# Nanobody mutations at a strand and loop site on a DUF427 protein

A site on the DUF427 domain-containing protein from Tremellomycetes posed a mixed chemical problem. Its strands and C-terminal tail placed hydrophobic side chains among charged groups, glutamines and exposed backbone, so a binder had to cover nonpolar surface while satisfying the polar groups beside it. All structures and binding outcomes here were computed rather than measured.

Target sequence: MSADQQIAVYLRGKVLAQAMTSDCEHVEGNWYFPDHALVGRERFSQSDTHTHCPWKGEASYYNYQGDEGLIKDIAWYYPQPKKGAEKVEGRVAFHVGKVDGLKLGEPSI

Starting nanobody (VHH) sequence: QLQLVESGGGLVQAGGSMRLSCAASRNIEDILSGWHRQAPGKQRELVAKILVTLTKYADSVKGRFTISRDNTKNTVYLQMNSLKVEDTAVYYCAARDFYLEKYYWGQGTQVTVSS

Structure prediction before any mutation:
Amino acid sequence: MSADQQIAVYLRGKVLAQAMTSDCEHVEGNWYFPDHALVGRERFSQSDTHTHCPWKGEASYYNYQGDEGLIKDIAWYYPQPKKGAEKVEGRVAFHVGKVDGLKLGEPSI
Amino acid sequence: QLQLVESGGGLVQAGGSMRLSCAASRNIEDILSGWHRQAPGKQRELVAKILVTLTKYADSVKGRFTISRDNTKNTVYLQMNSLKVEDTAVYYCAARDFYLEKYYWGQGTQVTVSS
Repeated sequence: MSADQQIAVYLRGKVLAQAMTSDCEHVEGNWYFPDHALVGRERFSQSDTHTHCPWKGEASYYNYQGDEGLIKDIAWYYPQPKKGAEKVEGRVAFHVGKVDGLKLGEPSI
Repeated sequence: QLQLVESGGGLVQAGGSMRLSCAASRNIEDILSGWHRQAPGKQRELVAKILVTLTKYADSVKGRFTISRDNTKNTVYLQMNSLKVEDTAVYYCAARDFYLEKYYWGQGTQVTVSS
């Protein structure tokens, strides 16, 4: 399998993140994008939501300003993950399948 | 509806350069766009694609071809350098609308590379 495959996150036709799979981490069924892979960063804002994962640590969340309104907590990241979870540090994962209209996949043409 | 119209094809000598253009009827910045080609007797193959800023190329054209987009003109380009006879084909512009899950194709433009 080539490490050159693309992966992207879309909200109703608008790209929120895109990267080569070799630049991402795939952990517990979630794709973690490097922070610089976010598209339209001005639409992302810090959420006041924080959650705790026993082995990864505290997650911070982003909200996203979509064309149809603000979507709270569309994505999460671990700014200071616990030992053993370093590979996801600062990487962004999306609530694909939980947010209506949010899709993830290889863009094929 | 999205309409795609290719231009810029023709005859060129090996080692030469050529730029193909694909004019879209509306903004395509967030639409996956690309170029395919089909040589006689061969299956159509992807040459290059672009989505927002990320590009990918077929191995056979890496380093020689460049895909780009001018959003003010709704136009996708394929710059072809160091052309080889093997690049001879009909080149098709393509786009995919992920929201509507539709594919759009241009009419094709012939590129012929002579030795």

Numbering is sequential along each chain and follows no antibody scheme. Residues belong to the binder unless assigned to the target. Each candidate was made from, and compared with, the best design so far, called the baseline.

## Threonine in place of Leu54

Threonine in place of Leu54 was a probable impairment to predicted binding. In CDR2, the leucine had lain against target Gln6, Gln18, Ala19 and Met20, with a backbone hydrogen bond to Gln18. The candidate could not be placed reliably on the target, perhaps because a shorter, polar side chain could not cover that surface.

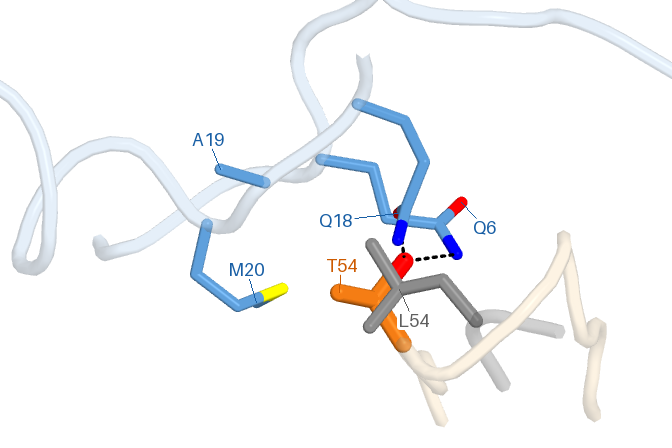
Threonine (new, orange) in place of Leu54 (old, gray), with target Gln6, Gln18, Ala19 and Met20 (blue). Dashes in these pictures mark polar contacts in a single prediction; the text goes by what most predictions agree on, which may be fewer bonds.

## Asparagine in place of Asp30

Carrying asparagine in place of Asp30, the modeled complex appeared about as stable as the baseline. This CDR1 position exchanged a salt bridge with target Lys14 for a hydrogen bond to the backbone of target Val15, while Leu51 lost contact with target Tyr10. One polar interaction may have compensated for the other. Aspartate was retained.

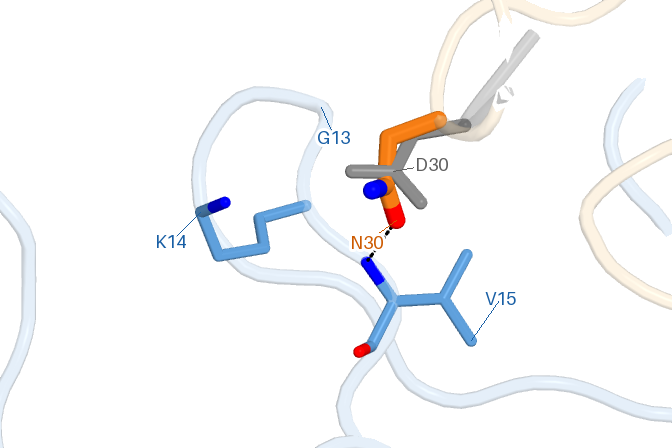
Asparagine in place of Asp30, with target Gly13, Lys14 and Val15.

## Asparagine in place of Tyr103

Asparagine in place of Tyr103 was predicted to enhance affinity. The CDR3 tyrosine had rested against the target's terminal Ile109, which asparagine only grazed. Arg96 gained contact with that isoleucine, and Asp30 and Lys56 formed hydrogen bonds to the target backbone at Val15 and Asp4, respectively. Lys49 lost contact with target Ile109, and Arg96 lost a hydrogen bond to target Ser108. Removing the ring may have let the binder settle differently around the tail. This candidate became the baseline.

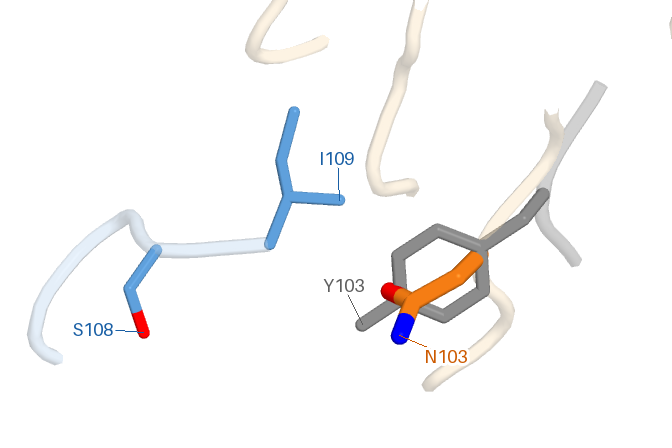
Asparagine in place of Tyr103, with target Ser108 and Ile109.

## Serine in place of Leu54 and proline in place of Tyr99

The candidate with serine in place of Leu54 and proline in place of Tyr99 was predicted to bind far less tightly. Leu54 had covered the patch around target Ala19, and Tyr99 in CDR3 had contacted target Arg12 and Gly13. No dependable binding geometry emerged. Serine removed nonpolar surface and proline may have distorted CDR3, but their effects could not be separated.

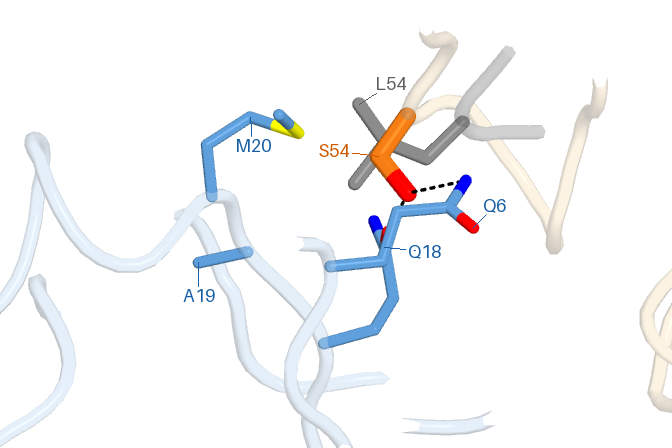
Serine in place of Leu54, with target Gln6, Gln18, Ala19 and Met20.

## Tyrosine in place of Val52

Tyrosine in place of Val52 sharply reduced predicted binding. The CDR2 valine had sat against target Val15, and the candidate had no trustworthy bound arrangement. A phenol ring was probably too large for a space suited to valine.

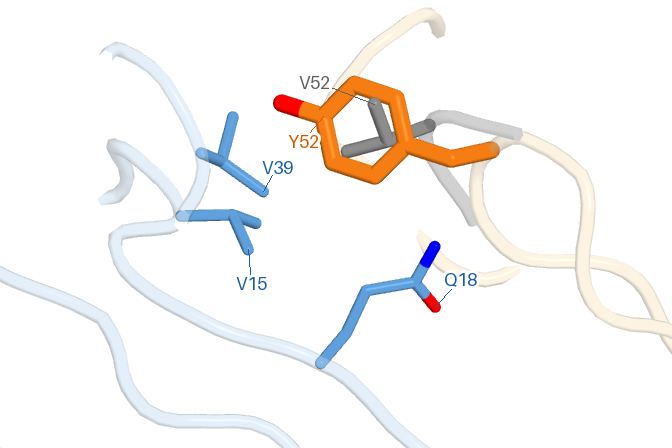
Tyrosine in place of Val52, with target Val15, Gln18 and Val39.

## Leucine in place of Thr55 and tryptophan in place of Ala95

When leucine in place of Thr55 and tryptophan in place of Ala95 were modeled, the complex was destabilized. Before and after, position 55 in CDR2 only brushed target Gln6, as position 95 in CDR3 did target Ile109. Elsewhere, Asp30 lost its hold on target Val15, and Ala94 its contact with target Ile109. Added bulk at either position may have shifted the loops.

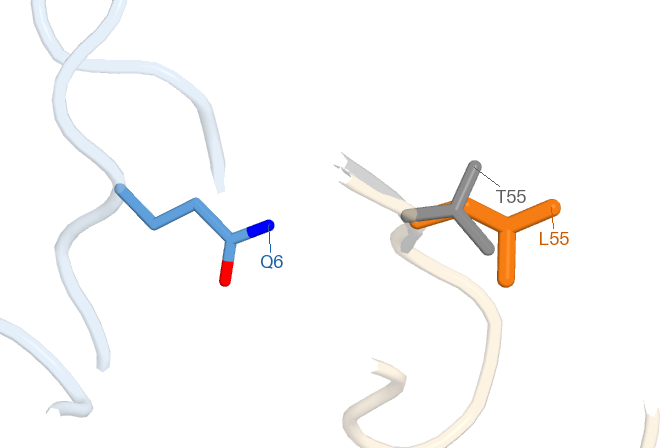
Leucine in place of Thr55, with target Gln6.

## Tyrosine in place of Leu51

Tyrosine in place of Leu51 was a probable severe impairment to modeled binding. This CDR2 leucine had bridged target Val15 and Pro107 while its backbone bonded to target Gln18. The candidate's placement was uncertain, possibly because the longer, rigid ring did not fit between strand and tail.

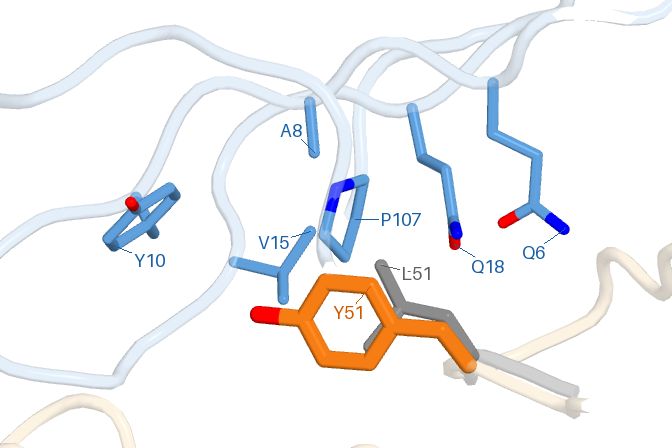
Tyrosine in place of Leu51, with target Tyr10, Val15, Gln18 and Pro107.

## Tyrosine in place of Asp30

With tyrosine in place of Asp30, the computed complex appeared less stable than the baseline. Aspartate had nestled against target Lys14 and Val15 and hydrogen-bonded to the latter's backbone. Tyrosine merely skimmed target Gly13, Val15 and Val39, apparently a poor exchange for a close polar contact.

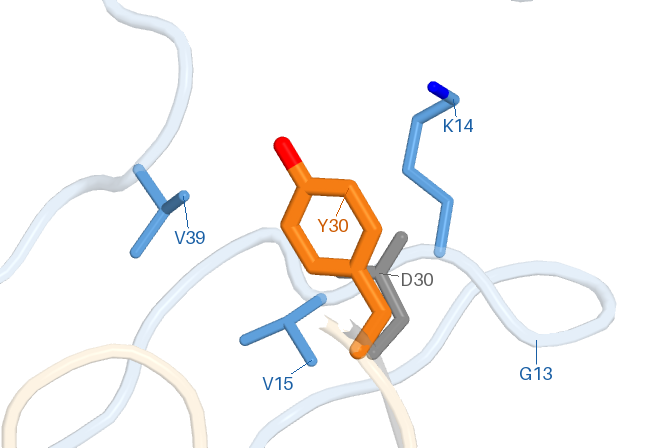
Tyrosine in place of Asp30, with target Gly13, Lys14, Val15 and Val39.

## Leucine in place of Phe98

Leucine in place of Phe98 was predicted to enhance affinity greatly. This CDR3 position kept its contacts with target Tyr10 and Pro107 but released target Gly105. Lys49 gained a salt bridge with target Glu106, Val52 reached target Val39, and the Thr55 backbone bonded to target Gln6. Asp30 and Arg96 parted from target Val15 and Ile109, respectively. The smaller side chain may have preserved hydrophobic contact while letting CDR2 seat better. The mutation was carried forward.

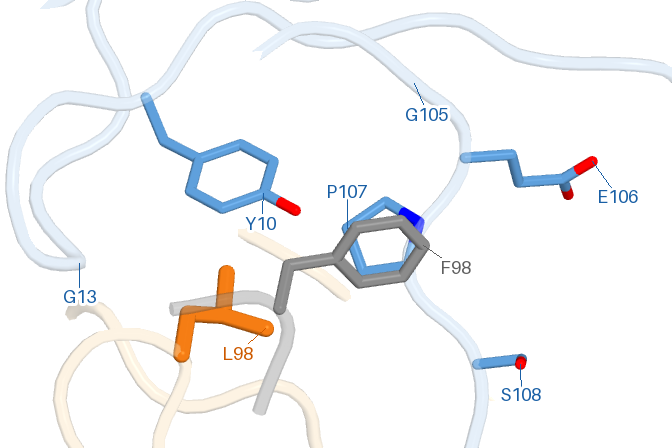
Leucine in place of Phe98, with target Tyr10, Gly105, Glu106 and Pro107.

## Threonine in place of Lys56

The candidate with threonine in place of Lys56 was expected to bind about as tightly as the baseline. This CDR2 position traded a salt bridge with target Glu106 for a hydrogen bond to target Gln6. Leu54 took over from Thr55 in backbone bonding to that glutamine and gained contact with target Met20, but Lys49 and Leu98 disengaged from target Glu106 and Pro107, respectively. Gains and losses seemingly balanced, and the baseline stood.

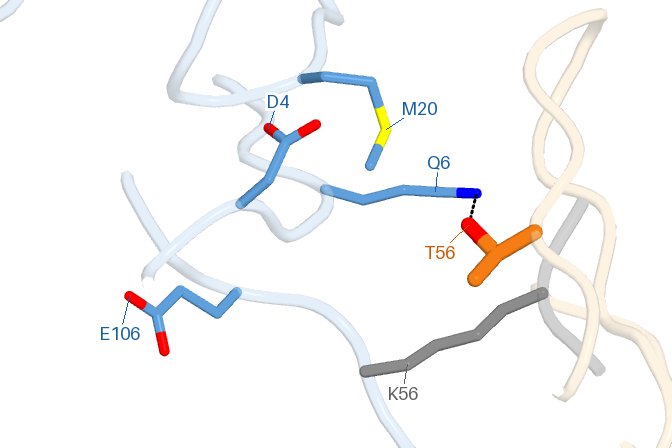
Threonine in place of Lys56, with target Asp4, Gln6, Met20 and Glu106.

## Methionine in place of Ser33 and threonine in place of Lys56

Together, methionine in place of Ser33 and threonine in place of Lys56 boosted predicted binding. Position 56 again exchanged target Glu106 for Gln6, with much the same rearrangement around it. In addition, Asp30 regained its bond to the target Val15 backbone, and Val52 met target Gln18. Because threonine alone had been neutral, the gain appeared to require methionine, by itself or through the pairing. Its own contacts did not explain this, since both residues at this CDR1 position scarcely reached target Ile109. Both mutations entered the baseline.

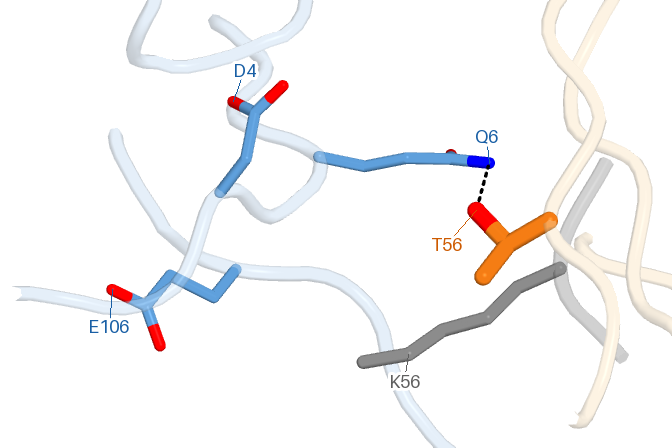
Threonine in place of Lys56, with target Asp4, Gln6 and Glu106.

## Glutamate in place of Asp30 and alanine in place of Val52

Glutamate in place of Asp30 with alanine in place of Val52 was a probable major impairment to predicted binding. Glutamate kept the salt bridge to target Lys14 but lost the bond to the target Val15 backbone. Alanine gave up target Val15 and hardly reached target Gln18, and Leu54 lost its backbone bond to target Gln6. Renewed contacts with target Glu106 and Pro107 did not compensate. The longer acid, the smaller hydrophobe or both could have been responsible.

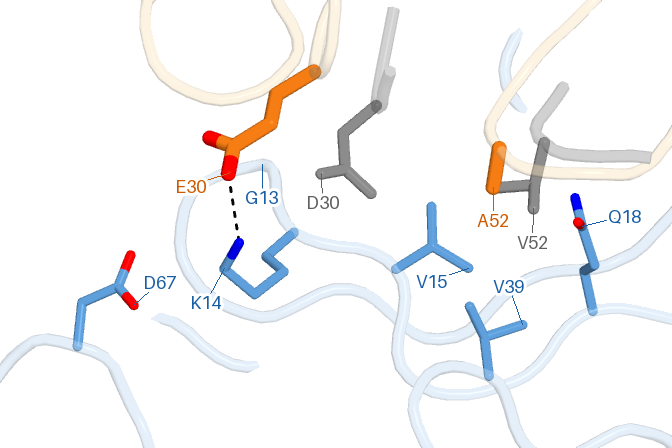
Glutamate in place of Asp30 and alanine in place of Val52, with target Lys14, Val15 and Gln18.

## Asparagine in place of Leu51 and isoleucine in place of Val52

Carrying asparagine in place of Leu51 and isoleucine in place of Val52, the modeled complex appeared far less stable. Asparagine kept the backbone bond to target Gln18 but no longer bridged target Val15 and Pro107, and Thr53 lost its backbone bond to the same glutamine. Isoleucine reproduced valine's contacts. The contacts suggested a cost from lost hydrophobic packing, although neither mutation was tested alone.

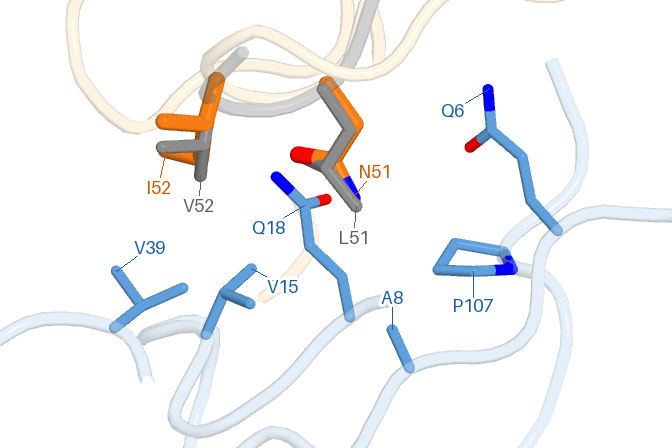
Asparagine in place of Leu51 and isoleucine in place of Val52, with target Val15, Gln18 and Pro107.

## Leucine in place of Asp30

Leucine in place of Asp30 was predicted to reduce affinity. The salt bridge to target Lys14 and the bond to the target Val15 backbone gave way to a glancing contact with target Gly13. Thr53 also lost a hydrogen bond to target Gln18. Leucine resembles aspartate in shape, so the missing polarity was the likely cause.

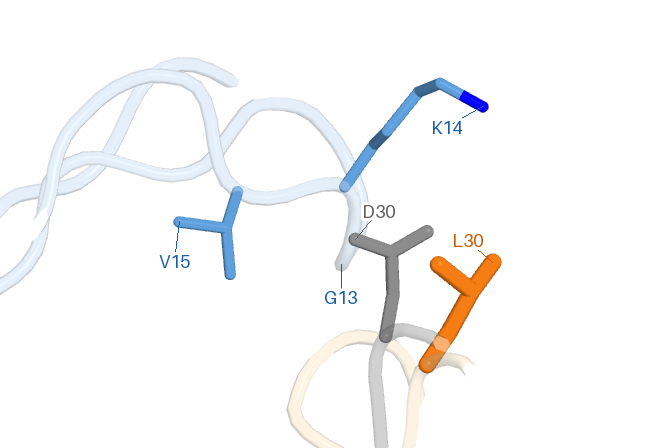
Leucine in place of Asp30, with target Gly13, Lys14 and Val15.

## Proline in place of Asp30

The candidate with proline in place of Asp30 was computed to bind less tightly. Like leucine, proline lost target Lys14 and Val15 and only grazed target Gly13, while Thr53 again lost a bond to target Gln18. The shared pattern suggested that loss of the polar group mattered, whatever constraint proline added to the loop.

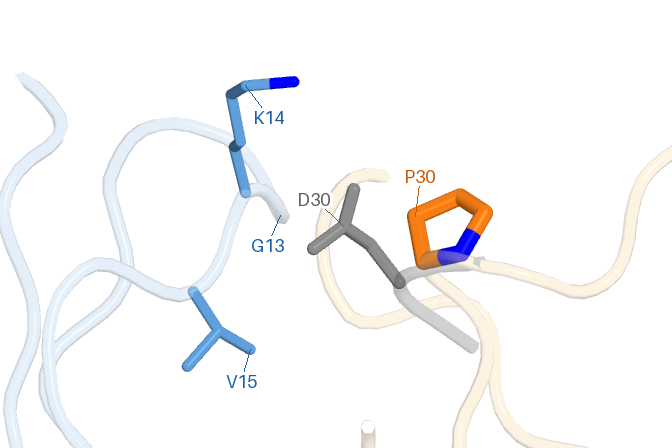
Proline in place of Asp30, with target Gly13, Lys14 and Val15.

## Histidine in place of Leu54 and aspartate in place of Glu101

Histidine in place of Leu54 with aspartate in place of Glu101 greatly reduced predicted binding. Histidine still touched target Gln6 and Gln18, but the backbone bonds to them disappeared, as did contact with target Ala19 and Met20. In CDR3, the shorter acid lost the salt bridge to target Lys103. Either a poorly fitting ring or insufficient reach could have contributed.

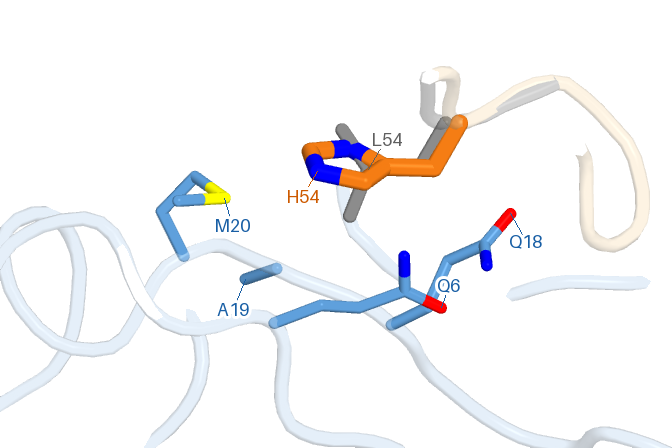
Histidine in place of Leu54, with target Gln6, Gln18, Ala19 and Met20.

## Glutamate in place of Tyr99

When glutamate in place of Tyr99 was modeled, the stability of the complex was essentially unaffected. Both side chains lay against target Arg12, and no salt bridge appeared despite the complementary charge. The aromatic ring seemed dispensable, but the baseline kept tyrosine.

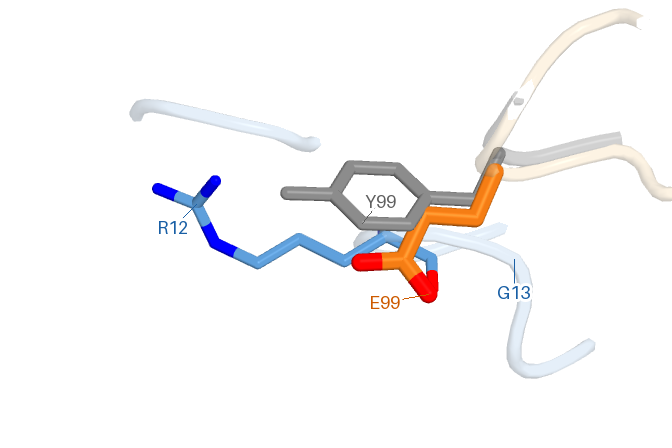
Glutamate in place of Tyr99, with target Arg12 and Gly13.

## Glutamine in place of Leu32

Glutamine in place of Leu32 was probably neutral for predicted binding. The CDR1 leucine had lain along target Pro107, Ser108 and Ile109. Glutamine kept the proline and isoleucine contacts and added hydrogen bonds to target Gln6 and the Pro107 backbone. However, Lys49 lost its own bond to that backbone, and Leu51 lost its interactions with target Gln18 and Pro107. The new bonds apparently only replaced existing interactions, and leucine was retained.

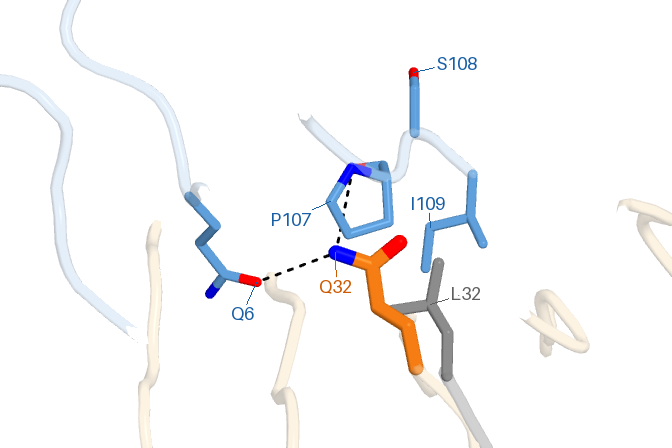
Glutamine in place of Leu32, with target Gln6, Pro107, Ser108 and Ile109.

## Serine in place of Val52 and leucine in place of Tyr99

With serine in place of Val52 and leucine in place of Tyr99, the computed complex appeared far less stable. Serine hydrogen-bonded to target Gln18 but abandoned target Val15, and Thr53 and Asp30 lost hydrogen bonds to those residues, respectively. Leucine preserved the contact with target Arg12. Lost nonpolar packing in CDR2 was a plausible explanation, though the pairing left the cause unresolved.

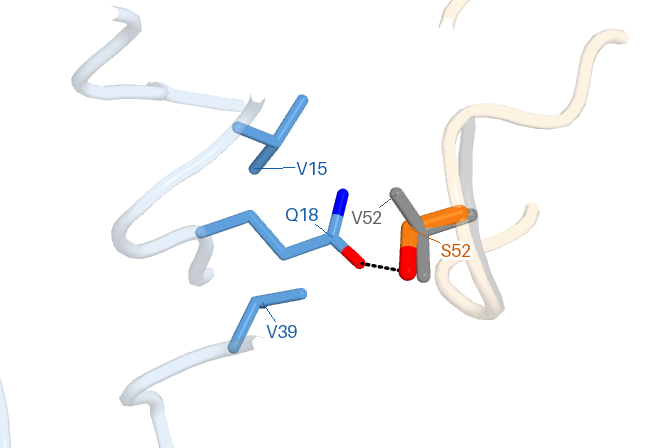
Serine in place of Val52, with target Val15, Gln18 and Val39.

## The resulting design and the target's preferences

The best design carried methionine in place of Ser33, threonine in place of Lys56, leucine in place of Phe98 and asparagine in place of Tyr103. It was predicted to bind far better than the start, with a confidently modeled interface.

Final sequence: QLQLVESGGGLVQAGGSMRLSCAASRNIEDILMGWHRQAPGKQRELVAKILVTLTTYADSVKGRFTISRDNTKNTVYLQMNSLKVEDTAVYYCAARDLYLEKNYWGQGTQVTVSS

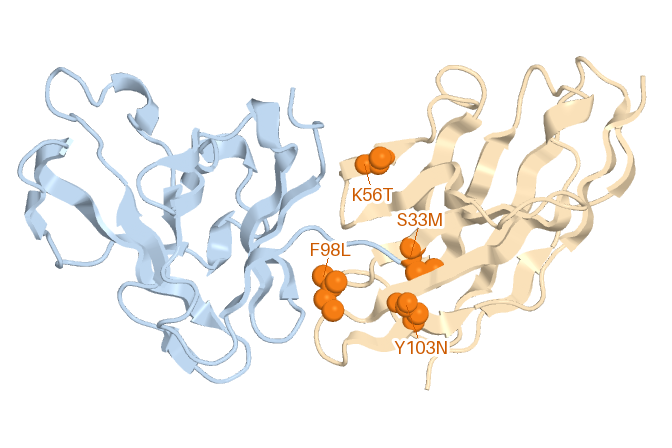
The whole final complex, with the target pale blue, the binder pale orange and side chains that differ from the start as orange spheres.

The predictions favored an interface carried by CDR2, with backbone hydrogen bonds from Leu51, Thr53 and Leu54 to target Gln18. Medium-sized aliphatic side chains suited this core: Leu51 between target Val15 and Pro107, Val52 against target Val15, and Leu54 across target Gln6, Ala19 and Met20. Position 30 favored a short polar residue, aspartate or asparagine, beside target Lys14 and Val15. In CDR3, leucine was preferred to phenylalanine at 98, against target Tyr10, and asparagine to tyrosine at 103, against target Ile109. Met33 with Thr56 was also favored, while positions 32 and 99 tolerated glutamine and glutamate, respectively.

The predictions argued against aromatic or nonpolar residues at 30, tyrosine at 51 or 52, and threonine at 54. Other small or polar replacements at 51, 52 and 54 appeared only in paired mutations, but every candidate that altered this aliphatic core was predicted to bind less well.